How can a binder hold a protein surface where oily side chains lie mixed with polar and charged ones? Covering the oily groups releases water, but any polar group buried along the way needs a new partner. This site on bacterial 2-keto-3-deoxy-L-fuconate dehydrogenase poses that problem across its helices and loops.

The target sequence is: MRSKAGLHGLTRAVAVDHGAEGIRCNAVAPGWIDTDLNIDFIESMPDPAGFKRSIGNIHPVGRTGKPEEVASLVAWLASSESSFVTGQVWSVDGGRMAKLSLPQ

The starting binder, a nanobody, is: QVQLQESGGGLVQAGGSLRLSCAASGRLSSFELVGWFRQAPGKEREFVAAVFWSFQMTYNADSVKGRFTISRDNAKNTVSLQMNSLKPEDTAVYYCAASRLDRLREGYFDYWGQGTQVTVSS

Co-folded model of the target and the binder:
Amino acid sequence: MRSKAGLHGLTRAVAVDHGAEGIRCNAVAPGWIDTDLNIDFIESMPDPAGFKRSIGNIHPVGRTGKPEEVASLVAWLASSESSFVTGQVWSVDGGRMAKLSLPQ
Amino acid sequence: QVQLQESGGGLVQAGGSLRLSCAASGRLSSFELVGWFRQAPGKEREFVAAVFWSFQMTYNADSVKGRFTISRDNAKNTVSLQMNSLKPEDTAVYYCAASRLDRLREGYFDYWGQGTQVTVSS
């Protein structure tokens, strides 16, 4: 499964098929996250500060995300606090996909 | 599989102009960043210019600043590079490249054209 529809379909299928066994299935879809590789890419471009602002602006919150912001969602999804949460693809992307889904 | 195709390369005298164009088999609006790189013989490929598709913010390498202008045309589904005041140092193969900025791996431009030769004679 190599498309976004495939990821949603796989996540739903596993959750539905194995829910009675107590197995939950969730996926995360991050936006632009400040990993070492992404930082290096930004710094390879002209005007790195301006370039980072431009990447930030593809997100409604106006910035790039931090690794710990993704990690916090993953940890919660893995914990017992989310025991009724399954079958979803969770955006942690500063609103990027919500913006892309609106009419222009 | 999106394919990018460059056009508009050729031979031009120093001081002249060329306009490169990049067309895609799919919608260029599906990318966040579209741009141009170039490679002279025996040298590393270098960044030339790029544009953020949705809000037309552009970035140019210092070596071409003020001489080259990147633009997009959503209706024609193309990105163009207007190259003015050409110098022999601009001689290279020019590549169109595109990114969705959703890949977290080396080589953030994942889609590349085959290149078009630009030769600037002195």

All structures and binding effects here are computed, not measured, and may be mistaken. Numbering runs sequentially along each chain, without an antibody scheme. Mutations are always in the binder, and each mutant is built from the best design so far and compared with it.

Does L101V reduce the binder's affinity for the target? Yes, it is predicted to. L101, in the CDR3 loop, rests against the target's W32. Valine is also hydrophobic but shorter, so it may fit that ring less well. The mutant cannot be placed reliably on the target, and leucine stays.

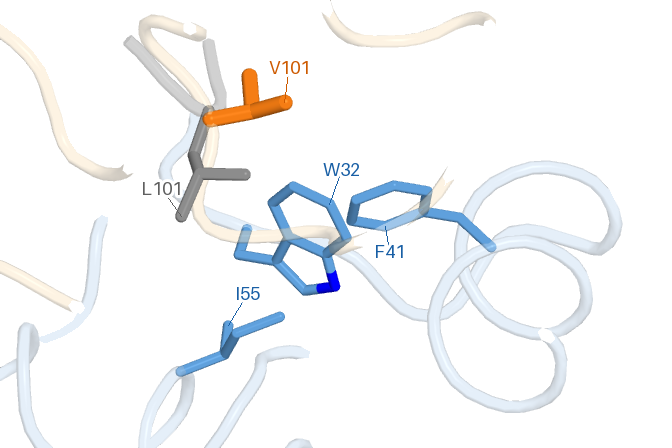
L101V overlaid on the earlier pose near target W32, F41 and I55, with the old side chain gray, the new one orange and target residues blue. Only one of the repeated predictions is pictured each time, with dashes for its possible hydrogen bonds; only those that persist from model to model count as bonds in the text.

Is the E32M+F52M mutant worse at binding than the best design so far? Yes, the prediction is worse. E32 in CDR1 touches target I58 and forms a salt bridge with target R96, while F52 in CDR2 covers target F51, S54 and I55. The methionines remove a charge and a rigid ring, and the binding position becomes uncertain. Either loss could be responsible, and neither mutation is kept.

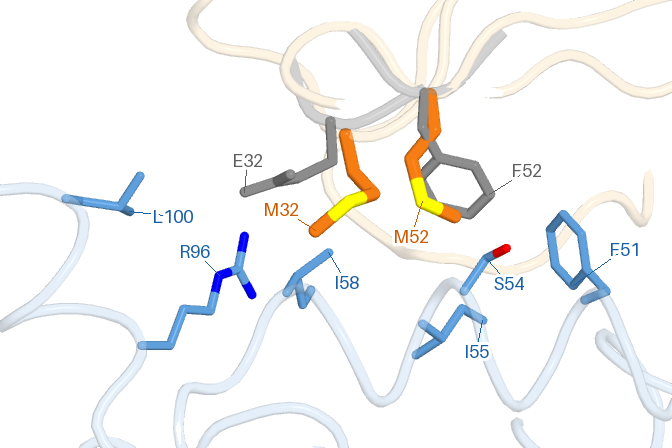
E32M+F52M overlaid on the earlier pose near target F51, I55, I58 and R96.

Does binding survive L104Q+Y108I intact? Yes, and it is predicted to improve. In CDR3, L104 only grazes target L37 and N38, whereas glutamine hydrogen-bonds to the backbone of target G31. I108 keeps the tyrosine's contact with target W32 and F41 but loses its hold on L37 and N38, hydrogen bonds included. The binder's Y59 also gains contact with target D47. This mutant alone cannot divide the credit, and both mutations go forward.

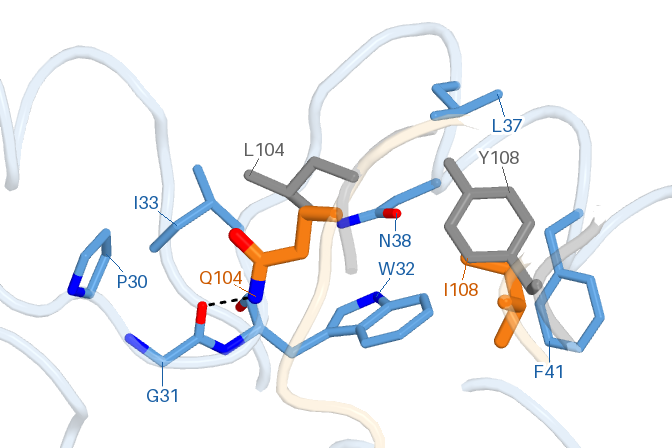
L104Q+Y108I with target G31, W32, L37, N38 and F41.

Does binding get worse or better with Q104L+D110Q? Much worse, most likely. Leucine cannot make the side-chain hydrogen bond from Q104 to target G31. D110, also in CDR3, has no lasting target contact, although removing its charge could affect the loop. No dependable complex emerges, and the pair is dropped with the blame unassigned.

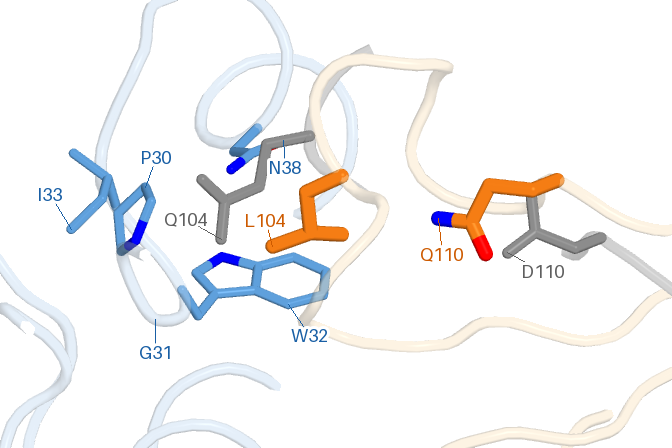
Q104L+D110Q with target G31, W32 and N38.

Does F52D+E106R do anything to binding at all? Yes, it sharply weakens predicted binding and leaves the docking uncertain. Aspartate puts a charge where F52 meets the target's hydrophobic F51 and I55, which is probably costly. However, E106R also reverses a CDR3 charge on the fringe of target L37, so the cause is not isolated. Both are discarded.

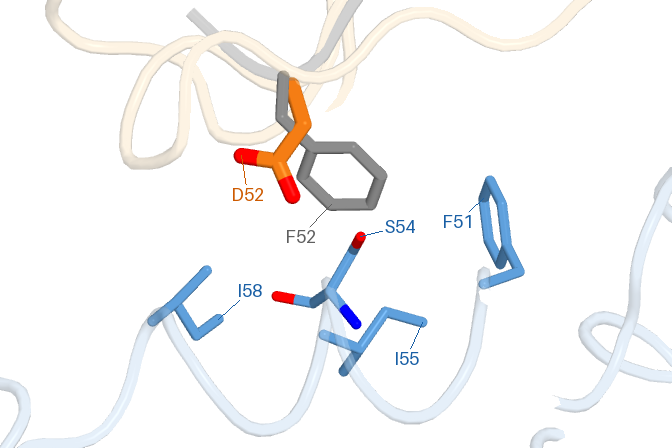
F52D+E106R overlaid on the earlier pose, showing position 52 near target F51, S54, I55 and I58.

What is the best estimate for F52Y: does it strengthen, weaken or preserve binding? It weakens it greatly, by this estimate. Tyrosine keeps the ring that lies against target F51, S54 and I55 and adds only a hydroxyl, yet no reliable arrangement is found. The spot may be too snug or too dry for that group. F52 stays.

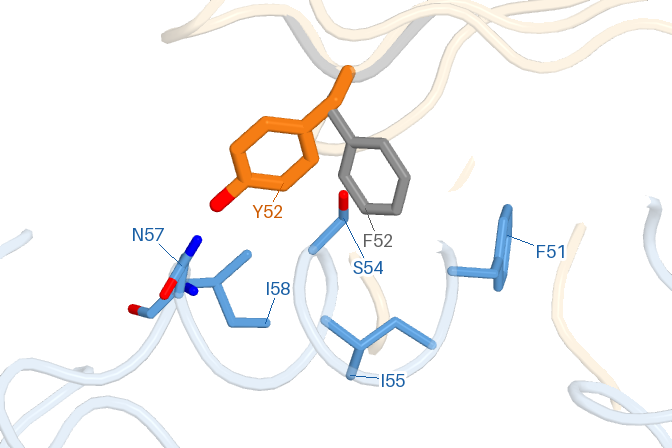
F52Y overlaid on the earlier pose near target F51, S54, I55 and I58.

Does Y59L+R105V reduce affinity for the target? Yes, the predicted drop is large. Y59 in CDR2 spreads across target P46, D47, G50, F51 and S54, hydrogen-bonding to the G50 backbone and to S54. Leucine offers neither the broad ring nor the hydroxyl. R105 in CDR3 merely brushes target L37, making Y59L the likelier culprit, though that is an inference. The mutant has no clear position on the target and is set aside.

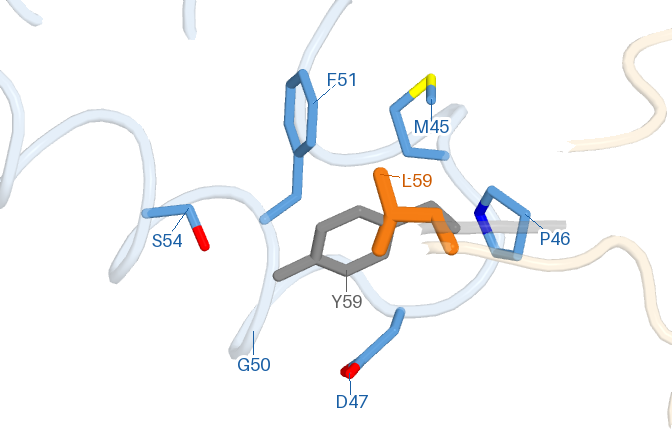
Y59L+R105V, showing position 59 with target P46, D47, G50, F51 and S54.

Is E32D+I108L a worse binder than the best design so far? Yes, it is predicted to be far worse, with no trustworthy model of the complex. Both mutations look conservative. But aspartate is shorter than glutamate and may not reach target R96, while leucine branches differently from isoleucine and may sit poorly against target W32 and F41. Their effects cannot be separated, and neither is kept.

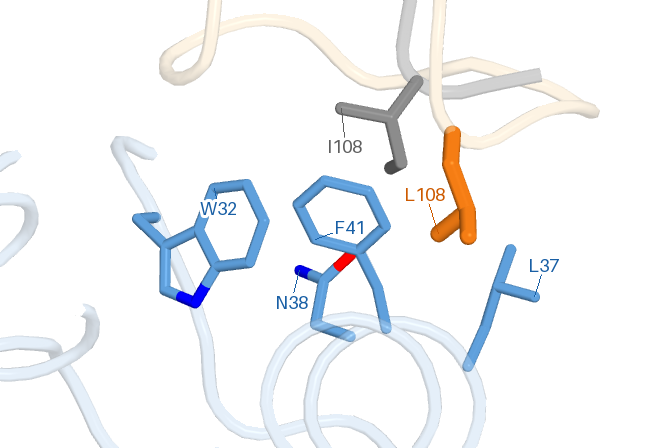
E32D+I108L, showing position 108 with target W32, L37, N38 and F41.

Does binding survive L101M intact? No, it weakens greatly in the prediction. In the best design so far, L101 touches target W32 and I58, and its backbone hydrogen-bonds to target R96. With the longer, more flexible methionine, the placement is unreliable. Since valine also fares worse, leucine's particular shape seems to matter beyond its hydrophobicity, and it remains.

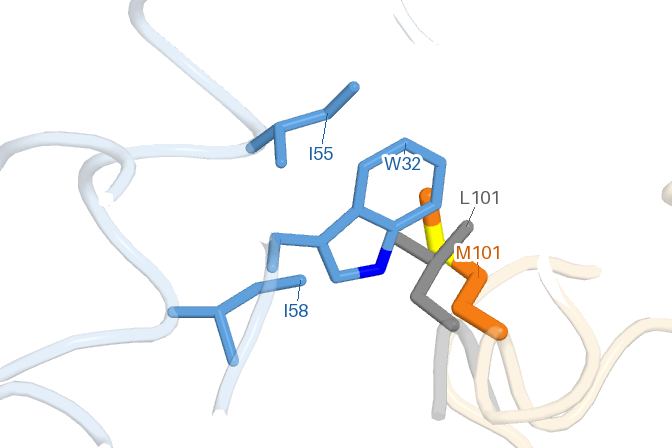
L101M with target W32, I55 and I58.

Does binding get worse or better with Q104L alone? Much worse, most likely. The amide that bonds to the target's G31 backbone is gone, and the complex is no longer well defined. D110Q is therefore not needed to produce a large loss. This part of the site appears to prefer a polar partner, and Q104 is retained.

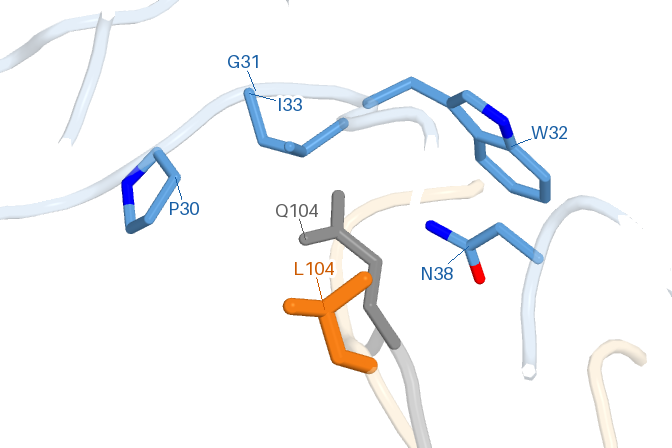
Q104L with target G31, W32, I33 and N38.

Does F109R do anything to binding at all? Yes, it is expected to weaken it severely. F109 in CDR3 meets target F41, ring against ring. Arginine can interact with aromatic rings, but its charge is expensive to bury, and it may also disturb the loop. The docking becomes doubtful, so phenylalanine stays.

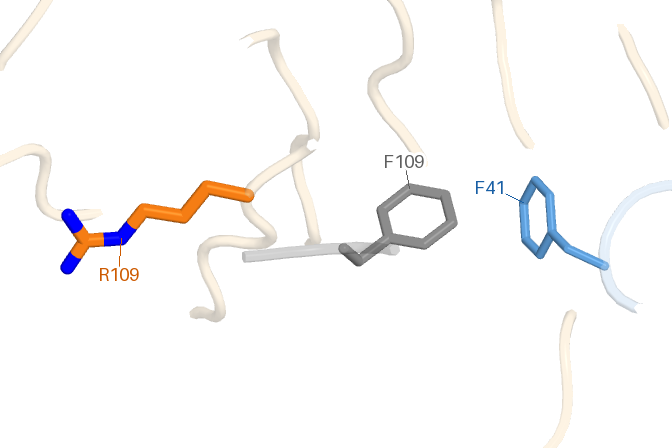
F109R overlaid on the earlier pose beside target F41.

Would L33K strengthen, weaken or preserve binding? It would weaken it greatly, by this estimate. L33 in CDR1 makes only slight contact with target F51, yet the lysine mutant finds no convincing position. So light a contact hardly explains the loss. Perhaps a charge is unwelcome beside that ring, or the leucine supports the binder's own loops. L33 is kept.

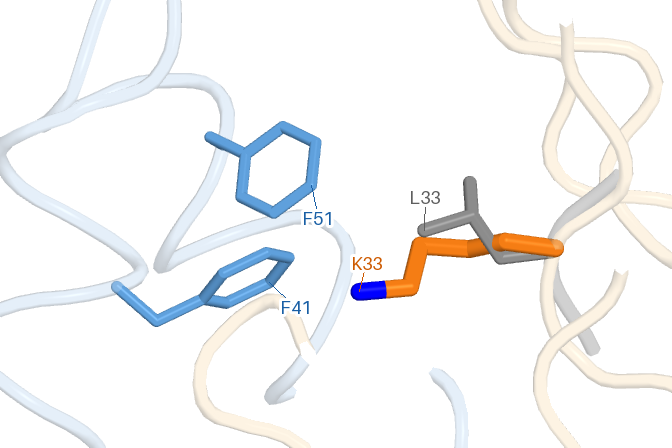
L33K overlaid on the earlier pose near target F41 and F51.

Does I108Y reduce affinity for the target? No, it raises the predicted affinity. Isoleucine touches target W32 and F41. The restored tyrosine does so too, and also reaches target L37 and hydrogen-bonds to the L37 backbone and to N38. A ring tipped with a hydroxyl seems well suited to this mixed patch. The mutant becomes the best design so far. It differs from the start only by L104Q, which isolates that mutation as the source of the earlier gain.

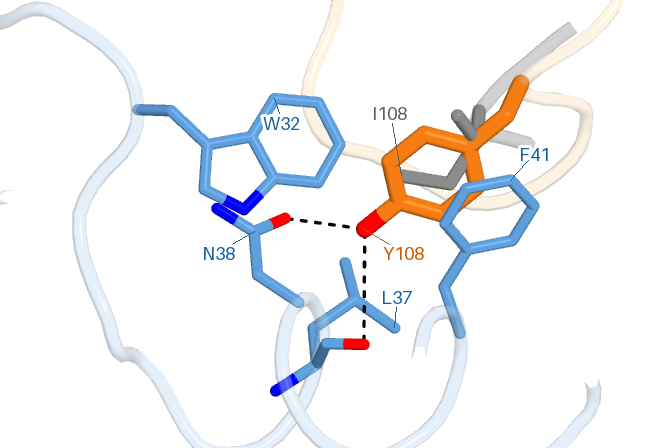
I108Y with target W32, L37, N38 and F41.

Is the R100L mutant worse at binding than the best design so far? Yes, it is computed to be far worse. The backbone of R100 in CDR3 hydrogen-bonds to target R96, whereas L100 scarcely meets that residue. Elsewhere, binder F55 gains contact with target I58, and binder Y59 loses target P46. Leucine has the same backbone atoms, so the arginine side chain may help hold the loop in position. R100 stays.

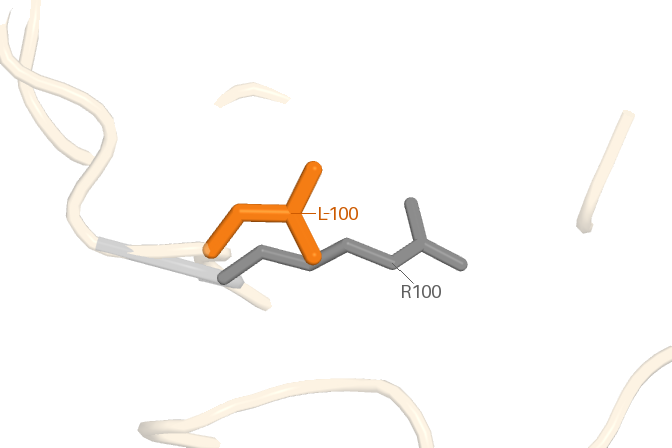
R100L, with no target residue close enough to be drawn.

Does binding survive E106W intact? No, predicted binding falls steeply, and the mutant cannot be placed with confidence. E106 has no persistent target contact in this design, so lost contacts do not explain the result. A bulky tryptophan might crowd the interface or reshape CDR3. The mutation is dropped.

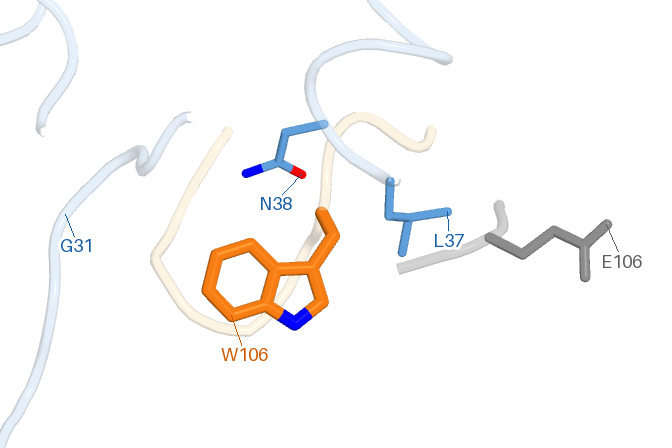
E106W overlaid on the earlier pose near target G31, L37 and N38.

Does binding get worse or better with M57E? Better, most likely. Methionine and glutamate at this CDR2 position both just skim target S54. Binder F52 gains contact with target I58, while binder L101 loses I58 and binder Y59 loses target P46. These shifts give no clear explanation, although a charged side chain may suit a watery rim better than an oily one. E57 goes forward.

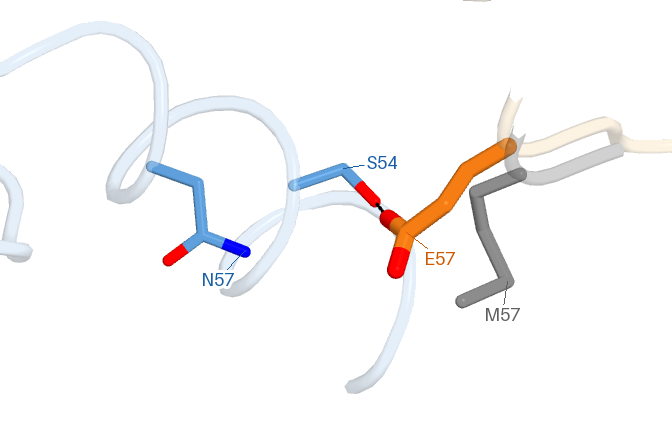
M57E with target S54 and N57.

Does F55S do anything to binding at all? Yes, it is predicted to strengthen it. F55 in CDR2 leans on target S54 and N57, while serine makes no lasting contact. The large ring may be a poor match for these polar neighbors, and removing it may let the loop settle. Consistent with that, binder E57 now hydrogen-bonds to target S54. The mutation is kept.

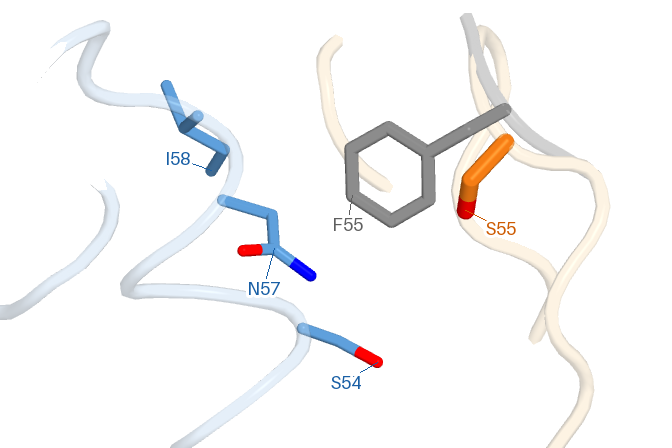
F55S with target S54, N57 and I58.

The best design overall carries F55S+M57E+L104Q. It is predicted to bind far better than the start, with a confidently modelled interface.

Its sequence is: QVQLQESGGGLVQAGGSLRLSCAASGRLSSFELVGWFRQAPGKEREFVAAVFWSSQETYNADSVKGRFTISRDNAKNTVSLQMNSLKPEDTAVYYCAASRLDRQREGYFDYWGQGTQVTVSS

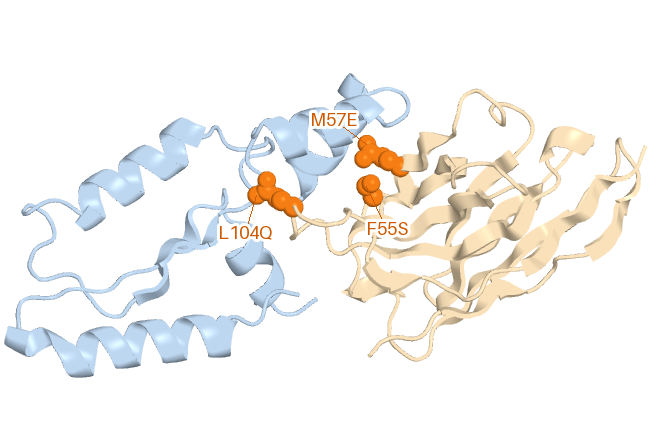
The whole final complex, with the target pale blue, the binder pale orange and side chains that differ from the start as orange spheres.

For this target, the predictions favor closely fitting hydrophobic side chains at the center. Binder F52 covers target F51, I55 and I58, binder L101 meets target W32, and binder F109 meets target F41. Binder L33 lies by target F51, and the untested framework residue F47 rests on target M45 and P46.

Where oily and polar groups meet, the models favor tyrosine. Binder Y108 combines ring contact with hydrogen bonds to target L37 and N38, and binder Y59 does likewise at target G50 and S54. Target R96 takes a salt bridge from binder E32 and hydrogen bonds from the backbone of binder R100 and L101. The evidence for Y59 and E32 is less direct, because they are changed only alongside other residues.

Around the edges, the predictions favor polar side chains: serine at binder position 55, glutamate at 57 and glutamine at 104. That glutamine lies against target N38 in the final model, so its earlier bond to G31 may not be the whole reason it helps. The predictions argue against charges beside the target's aromatic rings, even small changes to binder F52 or L101, and hydrophobic replacements for binder R100, Q104 or E106.